User: A phenylalanine in the second CDR loop of this nanobody lies on a cysteine, a leucine and two alanines of its target, an IS200/IS605 family transposase from Weissella cibaria. Polar and charged residues surround that greasy patch. I'd like to work out which side chains suit the site. Residues are numbered sequentially along each chain, not by an antibody scheme.
Target sequence: MVWVTKYRKPVFTTPKLVQDMKDAINCLADNHDVEIQSMKVMPDHVHLLVSFKPKLAPADVVKILKGSSARLWFTAHPETKRKLWGGHLWSPSYYIGMLG
Starting nanobody: QVQLVESGGGSVQPGESLRLSCQASGRISSFAITAWYRQAPGKQRELVARIFFNGDPDYGDSAWGRFTISRDNTRNTVYLQMTSLNVEDTAVYYCNGERIDLRNPNRLDDYWGRGTQVTVSS

A model of the two together, with the target as the first chain:
């Protein structure tokens, strides 16, 4: 799973900011039927390998993780909302590839 | 059902310290926010301290400079270290947790402990 920041702005520009996004995604996975197999946070995008039960549609998992990670991010970092036009952390698009 | 259980309350003299613990029956790391509130007799419940999912703390006016919130994910516990206690800190202290549910991501599930009494008297 891959999605990018709004207008590809470099948001995750320090080790702390990278770890904060990792912590947000892990918090969401810890509470749900989604397991993070690997995660890479780049300054302007995230790349996830996840596993989950077949009862969950892959597109719904992406939308929930993407939307909820933005909500958690703005809770801890309200200042980034002013930097991102329209108050959105992520661009509307994403890429998802299945394994098996 | 997630349960939050407070411990570490008691009676102390002014100037002394206490450490409160809040242990979760589920994973504490799944809470977006974990917090300590307090309520003295005849007063409204007030925020003392909270810790966000990333470990960053935020403190209410009453706690500034004297209290420290921390989280230990391996022990499933959130702590409130209270120092320089005075009689105005006498209250029931409550643990609170807020979680996002993936099934309803716009909802926050809110969980409260039953509280632990802290009494500061000479």
């Amino acid at each position: 799973m891959v999605w990018v920041t709004k207008y590809r702005k470099p948001v995750f520009t320090t080790p702390k900011l990278v770890q904060d996004m990792k912590d947000a995604i892990n918090c969401l996975a810890d509470n749900h039927d989604v397991e993070i197999q690997s995660m890479k946070v780049m300054p302007d995008h995230v790349h996830l390998l996840v596993s989950f039960k077949p009862k969950l549609a892959p597109a719904d998992v992406v939308k929930i993780l993407k939307g909820s990670s933005a909500r958690l991010w703005f809770t801890a970092h309200p200042e980034t909302k002013r930097k991102l036009w329209g108050g959105h952390l992520w661009s509307p698009s994403y890429y998802i590839g299945m394994l098996g | 059902q997630v349960q939050l259980v407070e411990s570490g309350g008691g009676s102390v003299q002014p100037g002394e310290s206490l450490r409160l613990s809040c242990q979760a029956s589920g994973r504490i790391s799944s809470f977006a926010i974990t917090a300590w509130y307090r309520q003295a007799p005849g007063k409204q419940r007030e925020l003392v301290a909270r810790i966000f999912f990333n470990g960053d703390p935020d403190y209410g006016d009453s706690a500034w400079g004297r209290f420290t919130i921390s989280r230990d994910n391996t022990r499933n516990t959130v702590y409130l270290q209270m120092t320089s206690l005075n009689v105005e800190d006498t209250a029931v202290y409550y643990c609170n947790g807020e979680r996002i549910d993936l099934r309803n991501p716009n909802r926050l599930d809110d969980y409260w402990g039953r509280g632990t009494q802290v009494t500061v008297s000479s």

Model: One caution applies throughout: every structure and every binding outcome here is calculated, not measured. The phenylalanine is Phe53, on the target's Asp23, Ala24, Cys27, Leu72 and Ala76. Nearby, the binder's Asn54 hydrogen-bonds to the target's Asp20, and the binder's Asp56 forms a salt bridge with the target's Lys16. CDR1 and CDR3 cover the target's Asp30 to His32, and CDR3 also reaches Ile64 and Arg71. The starting design is the first parent.

User: Begin with CDR3. Leu102 packs on the target's His32 and Ile64, and its backbone hydrogen-bonds to His32. Is binding to the target enhanced by the Leu102→Arg variant?

Model: No, it is predicted to be essentially unaltered, so the parent stays. Arg102 forms a salt bridge with the target's Asp33, and its side chain hydrogen-bonds to the backbone of Asn31. It still packs on His32 but leaves Ile64, and the binder's Leu108 loses its packing on Arg71. The new charge pairing may simply offset the lost greasy contact.

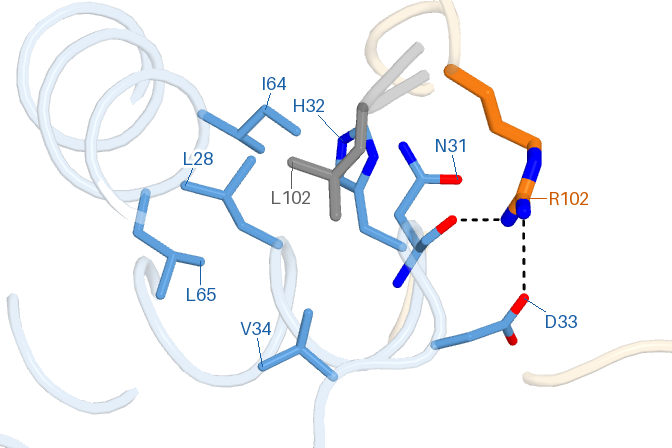
Leu102→Arg, with the old side chain in gray, the new one in orange and target residues, including Asn31, His32, Asp33 and Ile64, in blue. Here and below, any dashes link polar atoms that lie close in one sampled model; only those that persist from model to model count as bonds in the text.

User: Next, three replacements together: Phe53→Leu, Leu102→Phe and Asn106→Ile. Phe53 covers the greasy patch, Leu102 touches the target's His32 and Ile64, and Asn106 offers a backbone hydrogen bond to the target's Arg71. Would one anticipate this variant to bind the target less well than the parent?

Model: Yes, far weaker binding is anticipated, and the parent is kept. The model finds no reliable placement for the variant, so its new contacts can't be read. Leucine is smaller than phenylalanine and may fill the patch poorly, but three changes came together and none can be singled out.

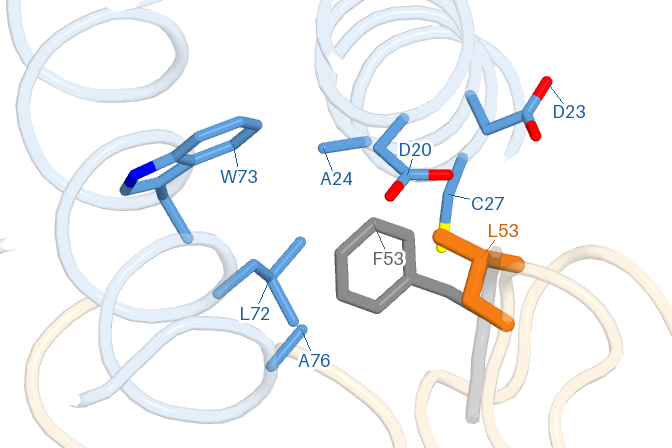
Phe53→Leu beside the target's Asp23, Ala24, Cys27, Leu72 and Ala76.

User: Assume Asn54→Lys were introduced. Asn54 hydrogen-bonds to the target's Asp20 and packs against it. Is binding to the target predicted to drop?

Model: Yes, it's predicted to drop sharply, and the parent remains. Again the pose is too uncertain to show what the new residue touches. Opposite charge might seem to favor lysine beside Asp20, but the target's Lys16 is also close, and a second positive charge may be unwelcome there.

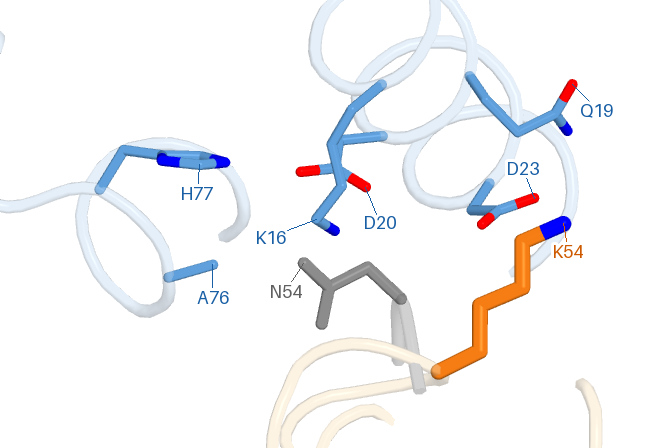
Asn54→Lys, laid onto the earlier design's pose, near the target's Lys16, Asp20 and Asp23.

User: Now Ser30→Gly, Arg99→Ser and Arg107→Ala together. Ser30 packs on the target's Asp30 and Asn31, Arg99 packs on Asn31 and hydrogen-bonds to it, and Arg107 only grazes Arg71. What verdict would you give this trio for binding the target?

Model: Unfavourable; predicted binding goes down, and the parent holds its place. No dependable pose emerges to show the new contacts. All three side chains become smaller, which probably gives up contact around Asn31, though the trial can't say which replacement matters most.

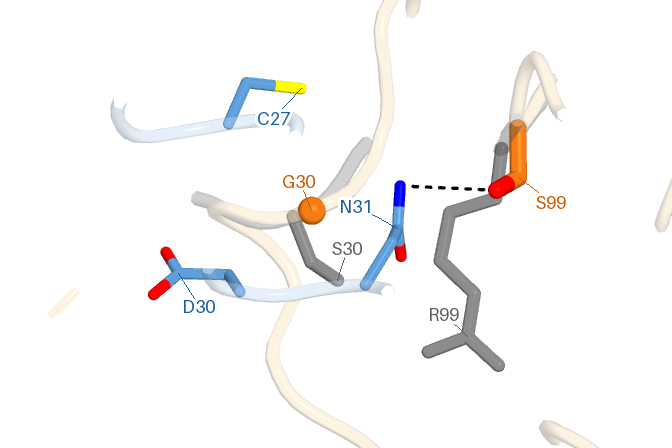
Ser30→Gly and Arg99→Ser near the target's Asp30 and Asn31.

User: Asn106 meets the target's Arg71 through a backbone hydrogen bond. Is binding to the target enhanced by the Asn106→Asp variant?

Model: No, the prediction is essentially unaltered binding, so the parent doesn't change. Asp106 keeps the same backbone hydrogen bond to Arg71. Since the backbone makes that contact, swapping the side chain plausibly matters little here.

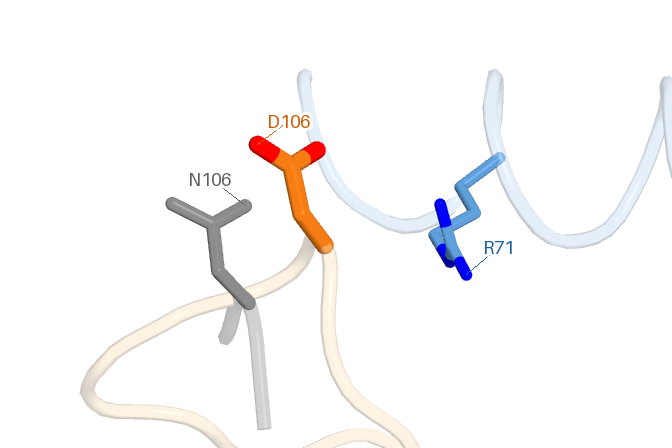
Asn106→Asp beside the target's Arg71.

User: Back to CDR1, where Ser30 rests on the target's Asp30 and Asn31. Would one anticipate the Ser30→Phe variant to bind the target less well than the parent?

Model: Yes, weaker binding is anticipated, and the parent stands. The model can't place the variant with confidence, so Phe30's contacts are unknown. A large aromatic ring may be too bulky and too greasy beside a charged and a polar residue.

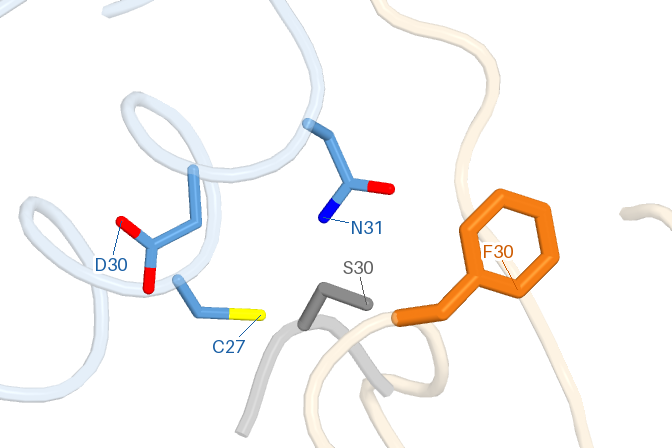
Ser30→Phe near the target's Cys27, Asp30 and Asn31.

User: Assume Phe52→Leu and Leu102→Arg were introduced together. Phe52 packs on the target's Thr75, while Leu102 touches His32 and Ile64. Is binding to the target predicted to drop?

Model: No, it's predicted to rise, and this double variant becomes the parent. Leu52 packs on the target's Ala76 instead of Thr75. Arg102 again pairs with Asp33 and hydrogen-bonds to the backbone of Asn31. Leu102→Arg alone was predicted to be level against the same parent, so the gain seems to need Phe52→Leu, perhaps because leucine's smaller greasy side chain suits Ala76.

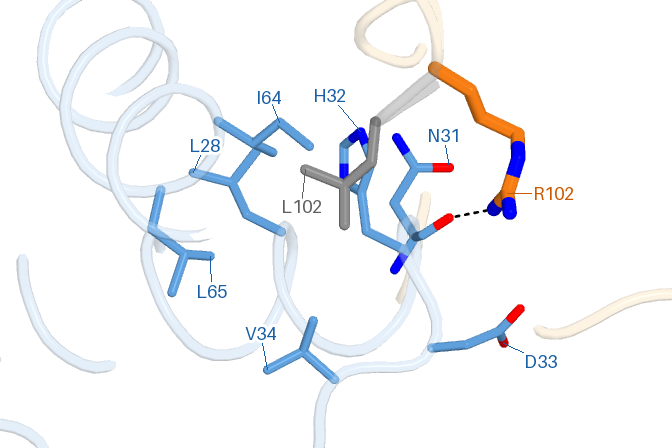
Leu102→Arg with the target's Asn31, His32, Asp33 and Ile64.

User: In this new parent, Pro105 makes only slight contact with the target's Ser68 and Arg71. What verdict would you give Pro105→Leu for binding the target?

Model: Favourable; predicted binding goes up, and the variant is the next parent. Leu105 packs on the target's Lys63 and Ile64, and its backbone hydrogen-bonds to Arg71. The likely benefit is greasy contact with Ile64 that proline didn't make.

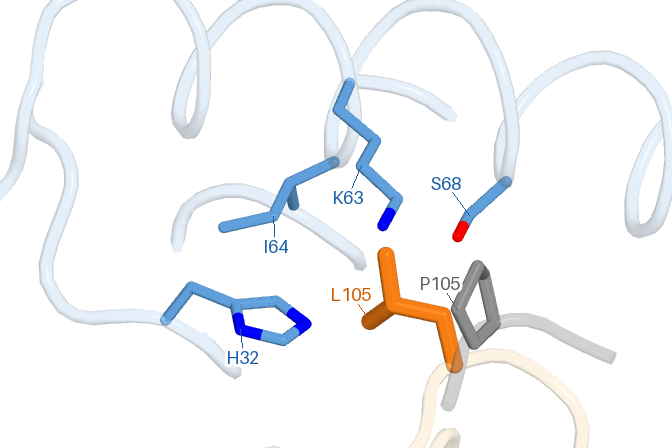
Pro105→Leu near the target's Lys63, Ile64 and Ser68.

User: Consider Phe31→Trp, Phe53→Leu and Leu105→Ile together. Phe31 grazes the target's Cys27, Phe53 fills the greasy patch, and Leu105 packs on Lys63 and Ile64. Is binding to the target enhanced by this triple variant?

Model: No, it is predicted to be strongly diminished, so the parent is retained. There is no trustworthy pose from which to read new contacts. A smaller side chain at position 53 may again leave the patch underfilled, but the other two replacements could share the blame.

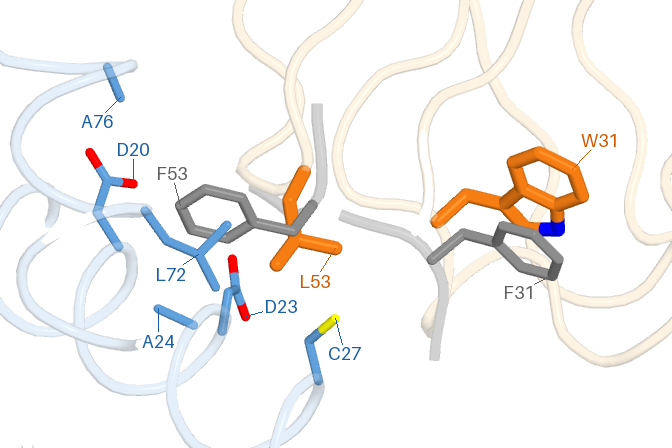
Phe53→Leu and Phe31→Trp near the target's Asp23, Ala24, Cys27 and Leu72.

User: Ser30 still packs on the target's Asp30 and Asn31. Would one anticipate the Ser30→Ala variant to bind the target less well than the parent?

Model: No; one would anticipate better binding, and this variant takes over as the parent. Ala30 packs on the same two residues, so the contacts don't explain the gain. One possibility is that burying alanine costs less than burying serine's polar hydroxyl, which had no hydrogen bond to the target.

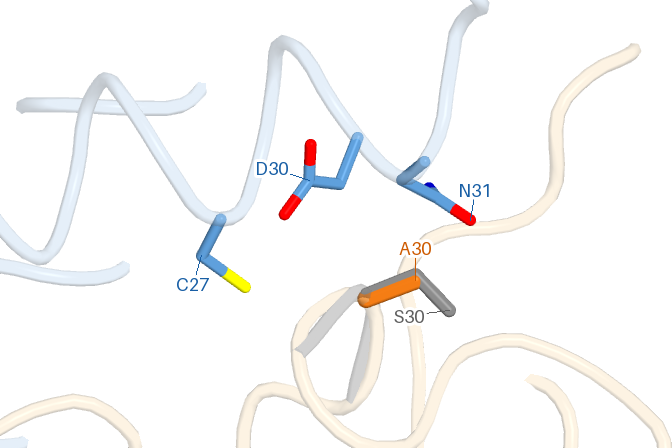
Ser30→Ala beside the target's Asp30 and Asn31.

User: Assume Ile100→Gln, Asn106→Asp and Leu108→Trp were introduced together. Ile100 and Asn106 make backbone hydrogen bonds to the target's Asn31 and Arg71 respectively, and Leu108 only brushes Arg71. Is binding to the target predicted to drop?

Model: No, it's predicted to rise, and the triple variant becomes the parent. Gln100 keeps the backbone bond to Asn31, adds hydrogen bonds to the target's His32 and Ser68, and packs on His32. Asp106 forms a salt bridge with Lys63, and Trp108 packs on Leu28, Arg71 and Leu72. Elsewhere, the binder's Glu98 pairs with Arg71 and Leu105 gains Asp60, though Leu105 loses its backbone bond to Arg71. More polar pairing and aromatic surface probably help, but the shares can't be separated.

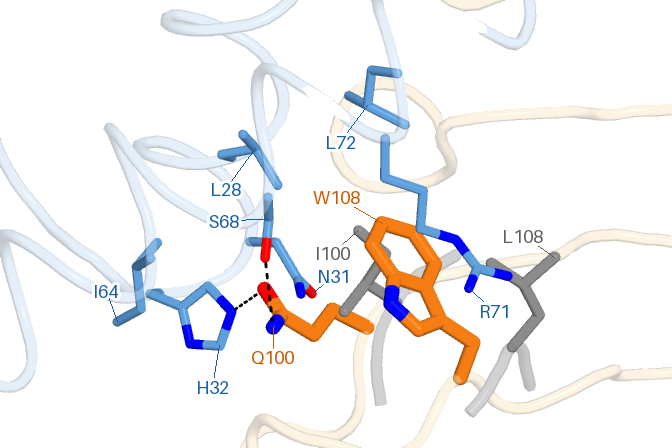
Ile100→Gln and Leu108→Trp with the target's Leu28, His32, Ser68, Arg71 and Leu72.

User: Asn54 hydrogen-bonds to the target's Asp20 and packs on Asp20 and Asp23. What verdict would you give Asn54→Arg for binding the target?

Model: Unfavourable; predicted binding goes down by a wide margin, and the parent stays. Arg54 does form a salt bridge with Asp20 and packs on Ala76, but it also brings a positive charge close to the target's Lys16. That repulsion may outweigh the new pairing, an explanation that would also fit the lysine trial.

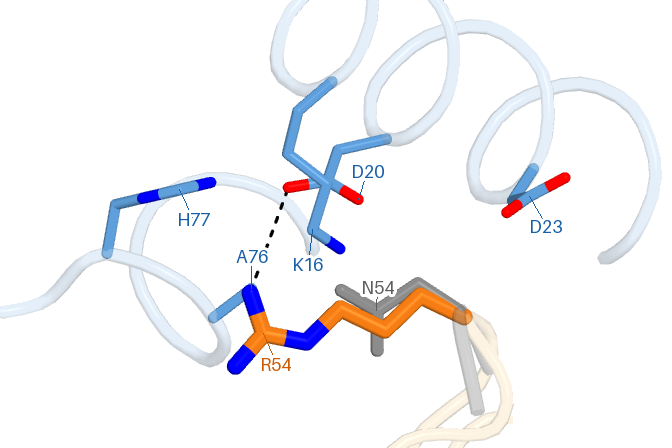
Asn54→Arg near the target's Lys16, Asp20, Asp23 and Ala76.

User: Now Leu52→Ser, Phe53→Tyr and Asp106→Ser together. Leu52 packs on the target's Thr75 and Ala76, Phe53 covers the greasy patch, and Asp106 pairs with Lys63. Is binding to the target enhanced by this variant?

Model: No, it is predicted to be greatly diminished, and the parent is unchanged. Ser52 holds no steady contact with the target. Tyr53 keeps most of the patch and hydrogen-bonds to the backbone of Leu72, but loses Ala76. Ser106 merely grazes Arg71, and the binder's Glu98 loses its salt bridge there. Lost greasy contact and charge pairing probably both hurt, in unknown proportion.

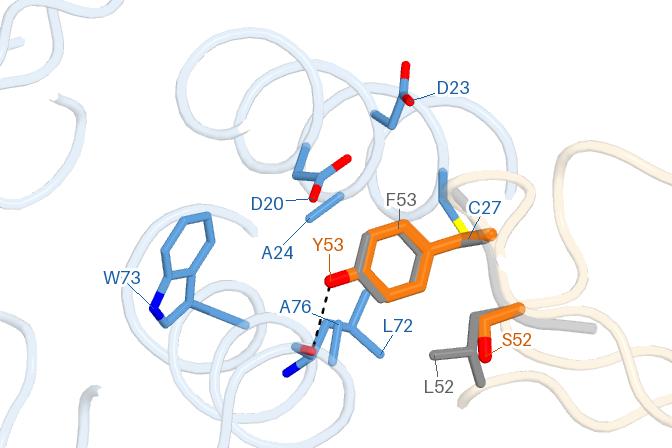
Phe53→Tyr and Leu52→Ser near the target's Ala24, Cys27, Leu72 and Ala76.

User: Phe31 has only a light touch on the target's Cys27. Would one anticipate the Phe31→Leu variant to bind the target less well than the parent?

Model: No, comparable binding is anticipated, so the parent remains. Leu31 touches Cys27 just as lightly, which may be why the swap matters little. Elsewhere, the model loses the salt bridges from the binder's Glu98 to Arg71 and from Arg102 to Asp33, while Arg102 gains a hydrogen bond to Asn31.

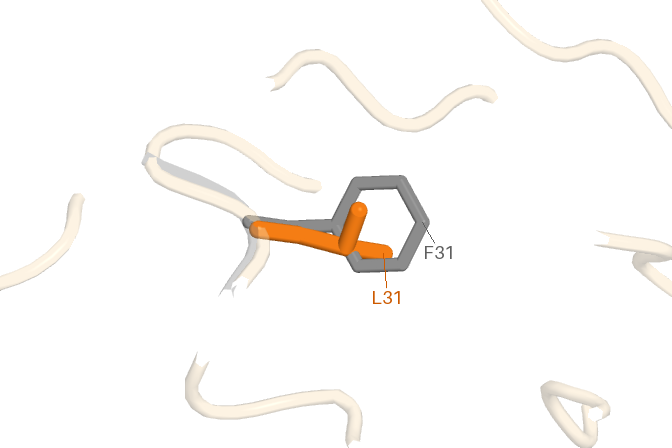
Phe31→Leu, with no target residue close enough to be drawn.

User: Assume Arg102→Thr were introduced. Arg102 pairs with the target's Asp33 and hydrogen-bonds to the backbone of Asn31. Is binding to the target predicted to drop?

Model: No, it's predicted to stay level, and the parent is kept. Thr102 packs on His32 and makes neither of arginine's polar contacts. This salt bridge may therefore add little overall, perhaps because freeing both charges from water costs about as much as the pairing returns.

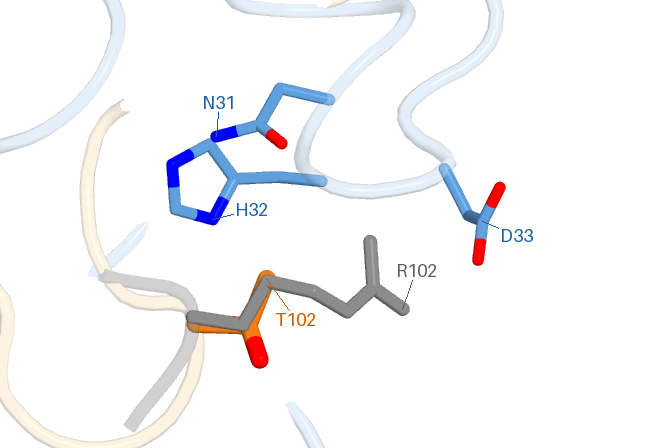
Arg102→Thr beside the target's Asn31, His32 and Asp33.

User: Take Ala30→Tyr, Arg99→Leu and Leu105→Ala together. Ala30 and Arg99 pack on the target's Asn31, and Leu105 packs on Asp60, Lys63 and Ile64. What verdict would you give this trio for binding the target?

Model: Unfavourable; predicted binding falls a long way, and the parent stays. Tyr30 packs on Asp30 and Asn31, Leu99 barely reaches Asn31, and Ala105 keeps only Ile64. Shortening residue 105 probably sacrifices useful contact, but the trial doesn't isolate it.

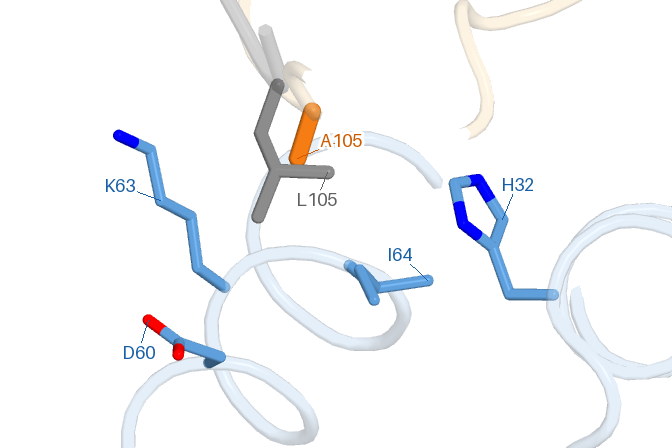
Leu105→Ala near the target's Asp60, Lys63 and Ile64.

User: Which design stands at the end?

Model: The one that brought in Gln100, Asp106 and Trp108, on top of Ala30, Leu52, Arg102 and Leu105. It is predicted to bind far better than the starting design, and its modelled interface is confidently placed.
Best design: QVQLVESGGGSVQPGESLRLSCQASGRISAFAITAWYRQAPGKQRELVARILFNGDPDYGDSAWGRFTISRDNTRNTVYLQMTSLNVEDTAVYYCNGERQDRRNLDRWDDYWGRGTQVTVSS

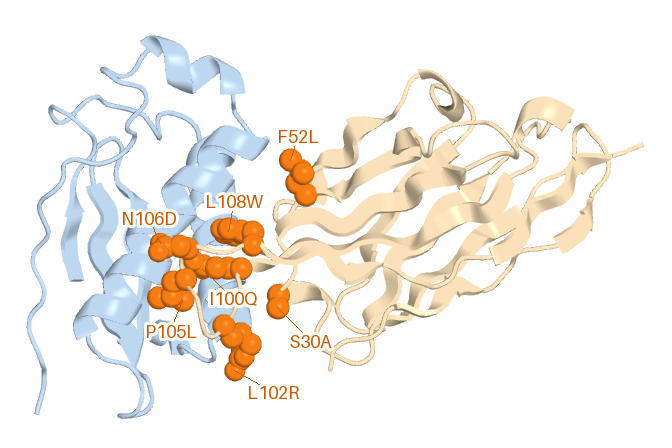
The whole complex, with the target in pale blue, the binder in pale orange and the side chains that differ from the start as orange spheres.

User: So what does this target want from a binder?

Model: The predictions favor a greasy anchor framed by well-placed polar groups. At position 53, keep phenylalanine on the target's Ala24, Cys27, Leu72 and Ala76; every variant that changed it fared far worse, though always alongside other replacements. At 52, a leucine near Ala76 looks better than phenylalanine, and serine is a doubtful choice.

Position 54 gives the clearest warning. Asparagine suits Asp20, while lysine and arginine, each tried alone, are both predicted to cost a great deal. At 30, small alanine is favored over serine, and phenylalanine is disfavored.

In CDR3, leucine at 105 is favored over proline for reaching Lys63 and Ile64. Glutamine at 100, aspartate at 106 and tryptophan at 108 work as a set, with hydrogen bonds to His32 and Ser68, a charge pair with Lys63 and broad contact with Leu28, Arg71 and Leu72; their separate worth is unknown. Position 102 is tolerant, as is 31 toward leucine, so neither looks like the place to seek large gains. Above all, avoid adding positive charge near Lys16 or trimming the greasy contacts, and don't assume that a new salt bridge will pay for itself.